The starting design is a 75-residue minibinder set against a cysteine hydrolase from Phreatobacter stygius, possibly a single domain of that protein. Every structure and change in binding described here is computed, and none comes from an experiment.

Target: MRQPAPLLICCDLQQEYIATGRAHTVRDGDAALGACGRLLSAWRDGMWPIVHLKRVARAAWFNPASSLTDWIPGWRPQPGELIFEHPLPSAYSSPRFADYLANLGPLDCFVMGFSLEETILSTAIEGFHRGQRLICISDAVAGSRPREDADPDAYLTTLIGLVARFAEIQTEEQALAAVG

Starting design: MSLRDLLDRLRALFPDDPEFRAAVDRIPRYFQRMYGPGLDFDAPLDDLSRFGYGPEVYFFYAENLIEGYAERRRR

Predicted structure:
Amino acid sequence: MRQPAPLLICCDLQQEYIATGRAHTVRDGDAALGACGRLLSAWRDGMWPIVHLKRVARAAWFNPASSLTDWIPGWRPQPGELIFEHPLPSAYSSPRFADYLANLGPLDCFVMGFSLEETILSTAIEGFHRGQRLICISDAVAGSRPREDADPDAYLTTLIGLVARFAEIQTEEQALAAVG
Amino acid sequence: MSLRDLLDRLRALFPDDPEFRAAVDRIPRYFQRMYGPGLDFDAPLDDLSRFGYGPEVYFFYAENLIEGYAERRRR
């Protein structure tokens, strides 16, 4: 049985999440994007496979007619990196993504990007049930700001804790060691 | 038919686009990473399928590259 390949899964690096003052705007998105950029560079340098998920839906959010559905400049897929569009939060709502993974052997699926409470959490849950080993890179993810009087740091810590029930958690440093 | 034959055909689709050719040339490296450095690109595709991987993965990459080329030409 061969060693699992480290697959990098970039979740929804789209303008909707960094646009100011919107429902999906993430907290500390610039820091998360910095980490995503370093991880992308490392995976590209190592010639390891990279997948980009793009949330696209016939809905008020993530509509293909909206420019906010476009990739964040500077974090666009490069030629040869796969792109899977998904209409629902789970990446597995893309049948092609599910089929791609099913045709590979064991994978270490490193997950980064946006948002913790939607695409990352729902994909972690479904991936766990499908027997997929997912590793969430905690330095390279972000969630939205809570709307109530909730403590934003406690909110984000809770989201990571929920993801941790279904996926391994690693730092950027730990993930970089896996491809170095 | 072999994985090399498929890659040669893909490479030939847009011979005057160096970005496309560079991306096609990354595919063999992805396969070596996913399936091991001993992968025989000249073996019949049926032989590759016996080891739990096969030409289906190639088509994901080929389709992505062709669509990406079409998208770039529309810009």
């Amino acid at each position: 049985m061969r060693q699992p390949a480290p697959l990098l899964i970039c979740c929804d690096l789209q303008q909707e999440y960094i646009a100011t003052g919107r429902a999906h705007t993430v907290r500390d998105g610039d820091a998360a994007l910095g980490a995503c950029g370093r991880l992308l560079s490392a995976w590209r340098d190592g010639m390891w496979p990279i997948v980009h998920l793009k949330r696209v839906a016939r809905a008020a959010w993530f509509n293909p007619a909206s420019s906010l559905t476009d990739w964040i400049p500077g974090w666009r897929p490069q030629p040869g990196e796969l792109i899977f569009e998904h209409p629902l939060p789970s990446a597995y709502s893309s049948p092609r993504f599910a089929d791609y993974l099913a045709n590979l052997g064991p994978l270490d699926c490193f997950v980064m990007g946006f948002s913790l409470e939607e695409t990352i959490l729902s994909t972690a849950i479904e991936g766990f049930h499908r027997g997929q080993r997912l590793i969430c890179i905690s330095d390279a993810v972000a969630g939205s700001r809570p709307r109530e009087d909730a403590d934003p740091d406690a909110y984000l810590t809770t989201l990571i804790g929920l993801v941790a029930r279904f996926a391994e958690i690693q730092t950027e440093e730990q993930a970089l060691a896996a491809v170095g | 038919m072999s994985l090399r034959d498929l890659l040669d055909r893909l490479r030939a689709l847009f011979p005057d686009d160096p970005e496309f050719r560079a991306a096609v040339d990354r595919i063999p490296r992805y396969f070596q990473r996913m399936y091991g450095p001993g992968l025989d690109f000249d073996a019949p595709l049926d032989d590759l399928s016996r080891f739990g991987y096969g030409p289906e993965v190639y088509f994901f990459y080929a389709e992505n590259l062709i669509e990406g080329y079409a998208e770039r030409r529309r810009r």

Two binder helices form the interface. Helix 2 runs from the target's P79 across its G46–P49 stretch to L104. Helix 4 covers the target's L82 and F84 strand residues and the helix bearing R96, Y100 and N103. This design is the current lead until a variant improves on it.

## Methionine 34

What does M34→E do to the binder's helix 2?

Prediction: Predicted affinity falls sharply. M34 rests on target P49 and L104, and its backbone hydrogen-bonds to target R2. The variant has no reliable placement, plausibly because a charge suits this nonpolar patch poorly.

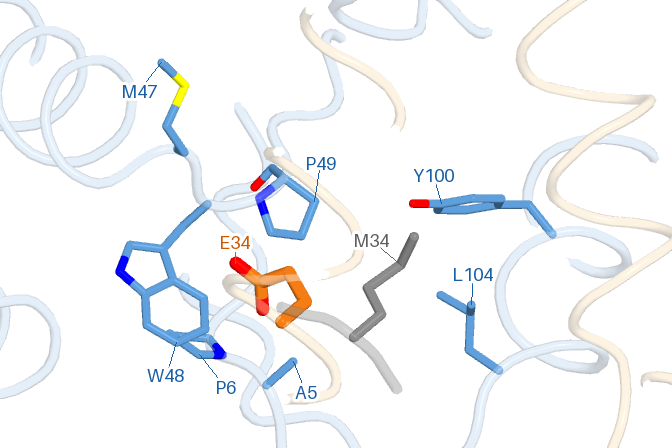
M34→E overlaid on the earlier pose near target P49 and L104, with the old side chain gray, the new one orange and target residues blue. Only one of the repeated predictions is pictured each time, with dashes for its possible hydrogen bonds; the text goes by what most predictions agree on, which may be fewer bonds.

## Arginine 26

Can helix 2 accept a ring, with R26→Y?

Prediction: The result is a large fall in predicted affinity. R26 lies against target M47, whereas the tyrosine variant cannot be docked with confidence. A rigid ring may fit worse than a flexible, positively charged chain.

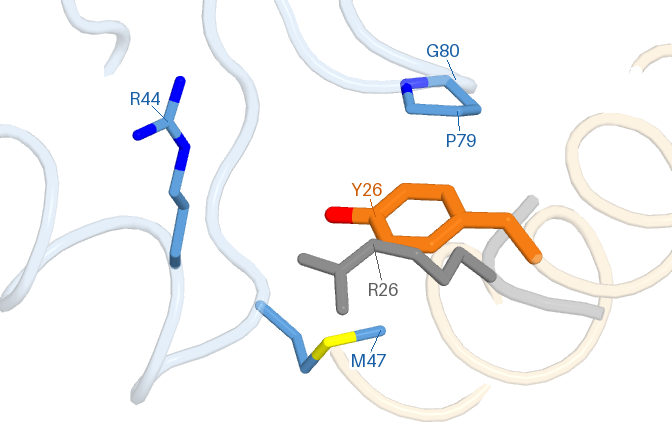
R26→Y beside target R44, M47 and P79.

## Phenylalanine 60

What happens with F60→E in helix 4?

Prediction: Predicted affinity falls steeply. F60 contacts target L82, F84, R96, D99 and Y100, and the variant has no dependable pose. In this design, glutamate apparently cannot make up for the ring's broad packing.

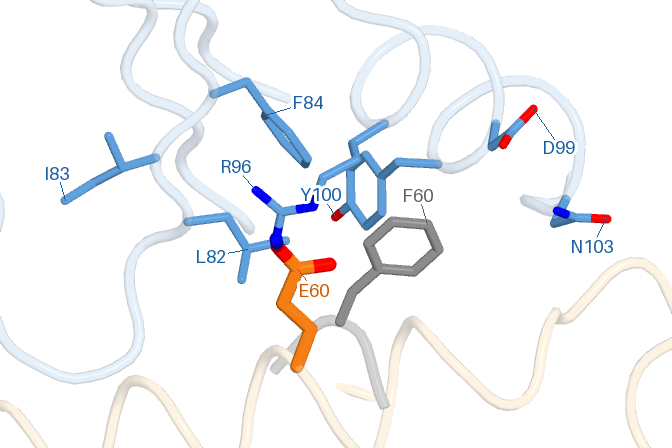
F60→E among target L82, F84, R96 and Y100.

## Another ring at 60

And F60→H, which keeps an aromatic ring?

Prediction: Here too, predicted affinity falls a long way. The binding mode becomes uncertain, suggesting that a smaller, more polar ring cannot stand in for phenylalanine against target L82 and F84.

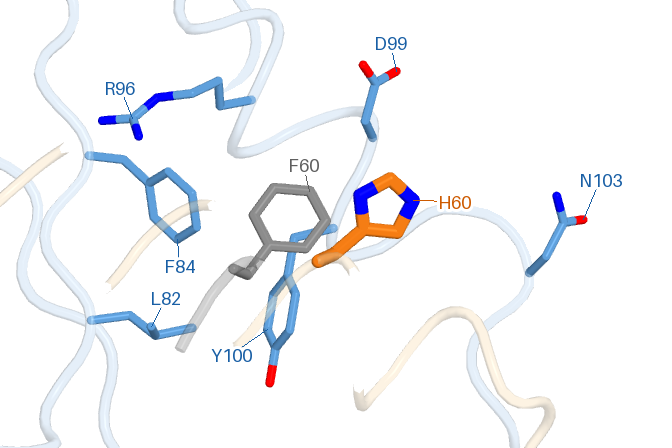
F60→H near target L82, F84 and R96.

## Positions 56, 60 and 61

How do E56→A, F60→L and Y61→F fare together in helix 4?

Prediction: They bring a steep fall in predicted affinity. No trustworthy complex emerges. E56 only grazes target N103, but leucine removes the ring at 60, and phenylalanine lacks the hydroxyl Y61 can use to bond with target Y100. Their separate costs are unknown.

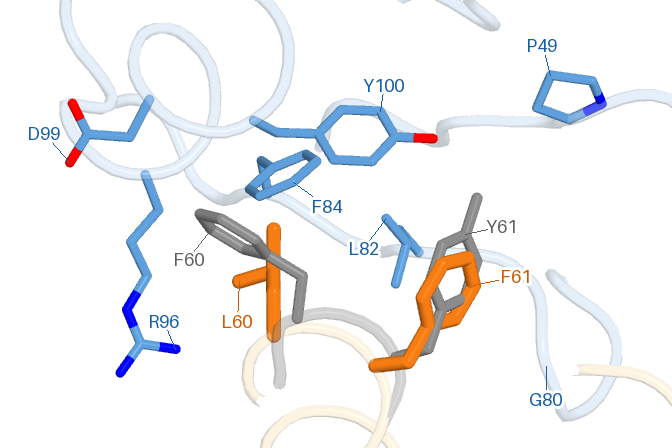
F60→L and Y61→F near target L82, F84 and Y100.

## Positions 29, 64 and 72

What about R29→K, N64→I and R72→N, spread over both helices?

Prediction: Predicted affinity falls far below the current lead's. Originally R29 leans on target M47, R72 brushes target P79, and N64 hydrogen-bonds to the backbone of target E81. Isoleucine's side chain cannot make that bond, but with three mutations and an unresolved pose, the cause stays open.

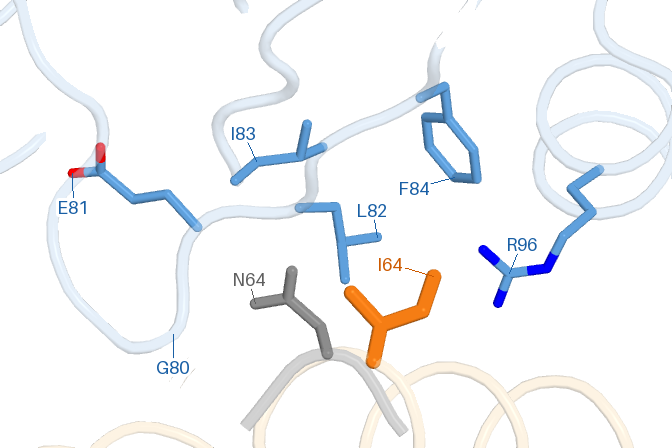
N64→I overlaid on the earlier pose, beside target E81, L82 and I83.

## Glycine 52

Is there room for G52→E in the loop before helix 4?

Prediction: This variant's predicted affinity falls sharply. G52 hardly reaches target N103, so contacts do not explain why the docking becomes unreliable. The loop may need glycine's small size or backbone freedom.

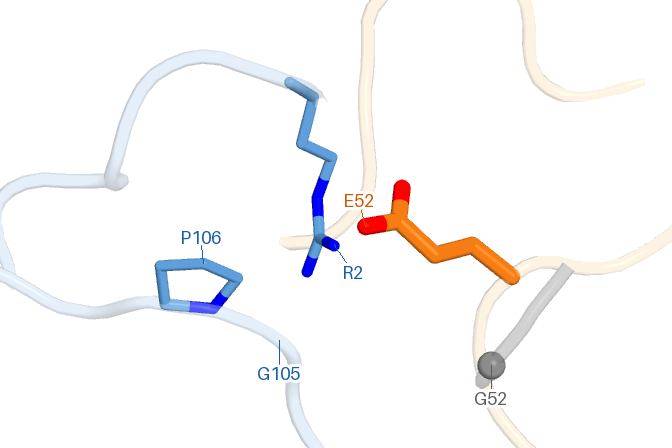
G52→E overlaid on the earlier pose, near target R2, G105 and P106.

## Asparagine 64

What follows from shortening a helix 4 side chain with N64→S?

Prediction: Predicted affinity holds about level. Serine merely skims target E81 and L82, giving up asparagine's hydrogen bond and packing, while binder L65 leaves target G80. Those contacts seem to contribute little, and the current lead stays.

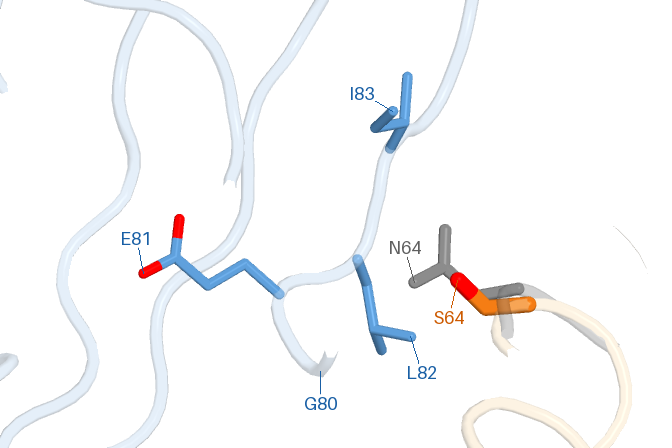
N64→S beside target E81 and L82.

## Positions 35, 56 and 60

How does the binder respond to Y35→A, E56→D and F60→E?

Prediction: Predicted affinity falls. A35 loses tyrosine's contact with target L104, and D56 makes no steady contact. E60 touches target F84 and forms a salt bridge with target R96. The binder's loop gains contacts with target L104 and G105, its N64 switches backbone partners from target E81 to I83, and its L65 leaves target P79 and G80. No single mutation can be blamed for this rearrangement.

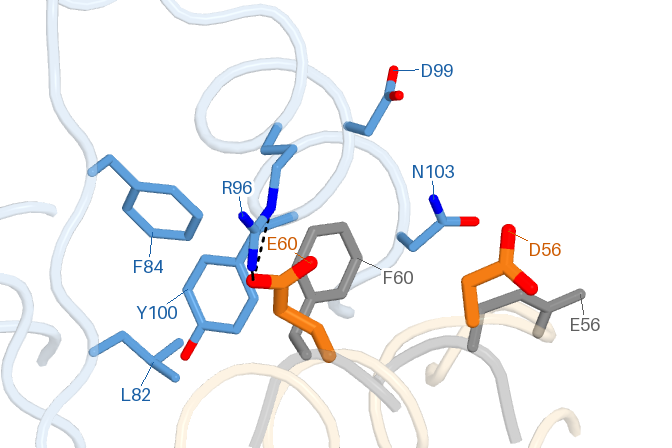
F60→E and E56→D near target F84, R96 and N103.

## Glutamate 19

What does E19→S do near the start of helix 2?

Prediction: A fall in predicted affinity follows. E19 rests on target P79, which serine seems too short to reach. Although binder R33 gains target M47, helix 4 loses contacts with target P79, E81 and L82, hinting that E19 helps seat the whole binder.

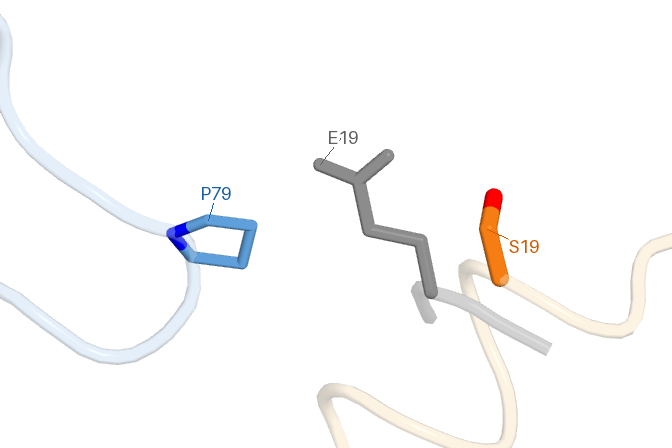
E19→S beside target P79.

## Glycine 54

What comes of adding a methyl group to the loop with G54→A?

Prediction: Predicted affinity rises. Glycine has no steady partner, whereas alanine packs against target N103. The methyl probably fills a small gap and may also stiffen the loop. This variant becomes the current lead.

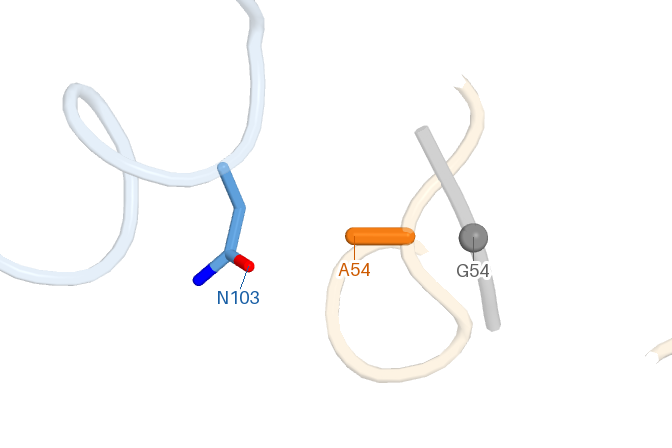
G54→A beside target N103.

## Arginine 33

With A54 in place, how does R33→S in helix 2 compare?

Prediction: The mutation makes predicted affinity fall. R33 hydrogen-bonds to the backbone of target G46 and lies along M47 and W48. Serine keeps only glancing contacts, and binder M34 slips off target P49. Arginine's reach appears to matter.

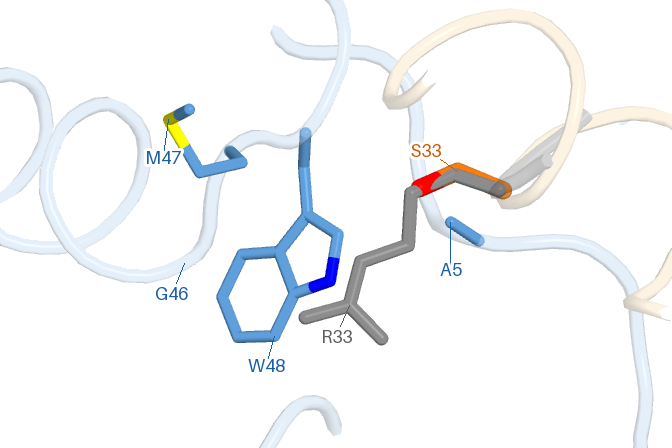
R33→S near target G46, M47 and W48.

## Charge at 19

What if E19→K reverses a charge on helix 2?

Prediction: Down goes predicted affinity, by a wide margin. No convincing pose remains. Lysine is long enough to replace glutamate against target P79, so charge may matter, though the contacts show no salt bridge to explain it.

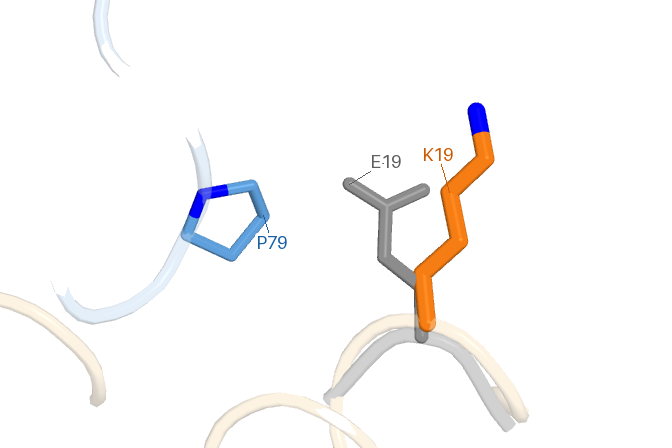
E19→K overlaid on the earlier pose, beside target P79.

## Lysine at 26

And R26→K, which preserves the charge?

Prediction: Predicted affinity is essentially unchanged. Lysine keeps the contact with target M47 and adds a hydrogen bond to the backbone of target P79, while binder M34 loses target R2 and P49. Gains and losses may cancel, and the current lead keeps R26.

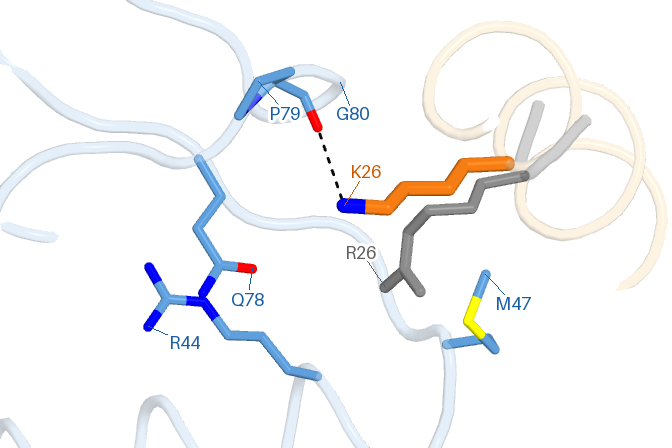
R26→K near target M47 and P79.

## Positions 26, 60 and 61

Where do R26→I, F60→Y and Y61→S leave the design?

Prediction: They leave predicted affinity far lower. The model cannot settle on a complex. The mutations shorten the chain lying on target M47, add a hydroxyl near target F84 and remove the ring against target L82 and Y100. Any of these could contribute.

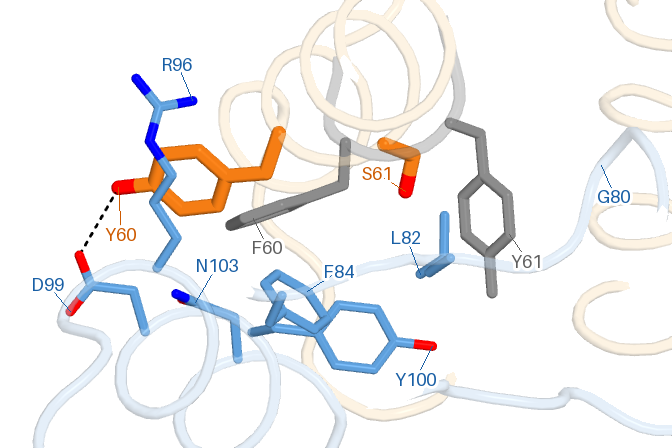
F60→Y and Y61→S near target L82, F84 and Y100.

## Glutamine at 64

What does one more methylene do, with N64→Q?

Prediction: It gives a rise in predicted affinity. Asparagine bonds to the backbone of target E81; glutamine bonds to that of I83 and packs against both L82 and I83. Binder Y35 also gains a hydrogen bond to the backbone of target L104. The longer amide seems to match the strand better, and Q64 joins A54 in the current lead.

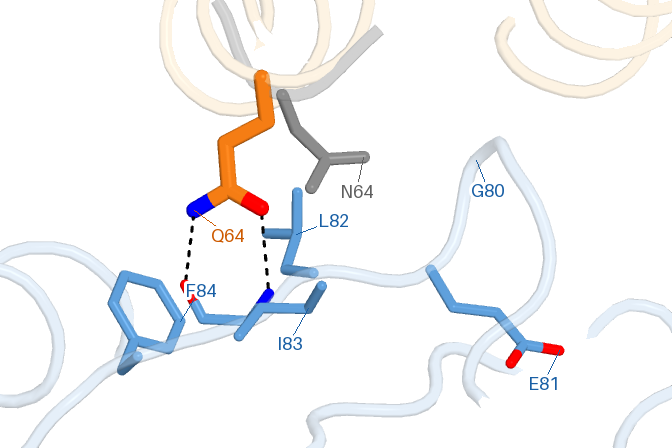
N64→Q along target E81, L82 and I83.

## Positions 28, 34 and 60

What happens when P28→A, M34→L and F60→E are combined?

Prediction: Predicted affinity rises. Position 28 has no steady target contact either way, though replacing proline may steady helix 2. L34 keeps target P49 and L104 but loses the backbone bond to R2. E60 gives up target D99 and Y100, packs on L82 and F84, and forms a salt bridge with R96.

Elsewhere, binder F20 reaches target P79 and binder R26 bonds to the backbone of target R44, while binder R33 leaves target M47 and binder Y35 loses its new hydrogen bond. Since F60→E alone lowers the starting design's predicted affinity, its effect probably depends on its surroundings. All three mutations enter the current lead, with none individually credited.

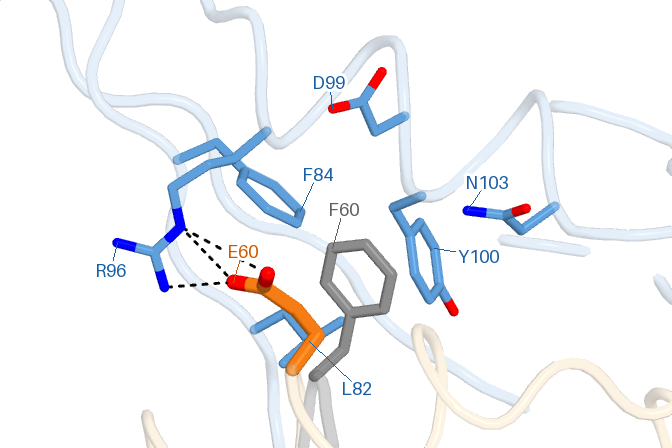
F60→E among target L82, F84 and R96.

## Positions 26, 60 and 65

How do R26→Q, E60→Q and L65→I compare with that design?

Prediction: Predicted affinity falls heavily. The binder's placement becomes doubtful. Neutral Q60 cannot form the salt bridge to target R96, Q26 shortens the reach toward target R44, and I65 changes the shape facing target P79. These effects cannot be separated.

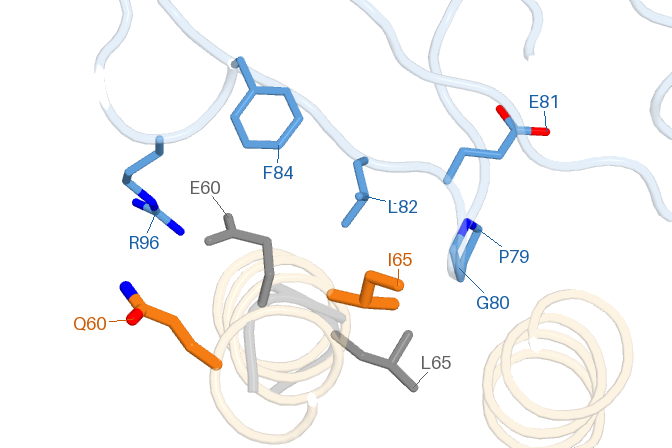
E60→Q and L65→I overlaid on the earlier pose, near target P79, F84 and R96.

## What the target favors

The best design carries P28→A, M34→L, G54→A, F60→E and N64→Q. It has a confidently modelled interface and much higher predicted affinity than the start.

Final design: MSLRDLLDRLRALFPDDPEFRAAVDRIARYFQRLYGPGLDFDAPLDDLSRFGYAPEVYFEYAEQLIEGYAERRRR

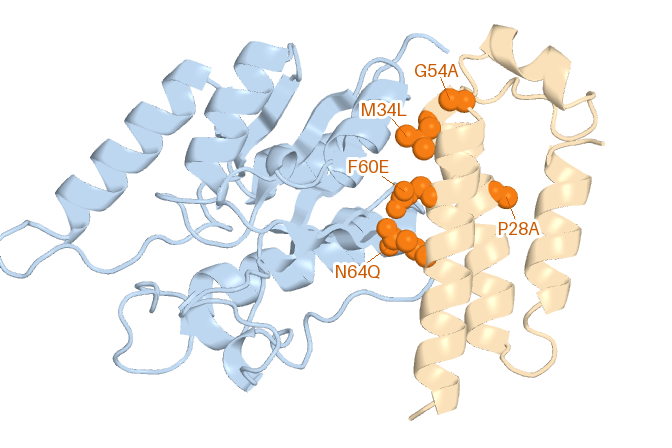
The final complex, with the target pale blue, the binder pale orange and side chains that differ from the start as orange spheres.

On the binder's helix 2, the predictions favor glutamate at 19 beside target P79, arginine or lysine at 26 on target M47, arginine at 33 reaching target G46, and a nonpolar side chain at 34 on target P49 and L104. Binder Y30 and Y35 add packing, though neither is varied alone. In the loop, they favor glycine at 52 and alanine at 54.

On helix 4, they favor glutamine at 64 for the target's strand backbone, with Y61 retained against target Y100. Position 60 takes phenylalanine in the starting setting, or glutamate paired with target R96 alongside the other final mutations.

They argue against serine or lysine at 19, tyrosine at 26, serine at 33, glutamate at 34 or 52, and swapping F60 for histidine or glutamate with no other change.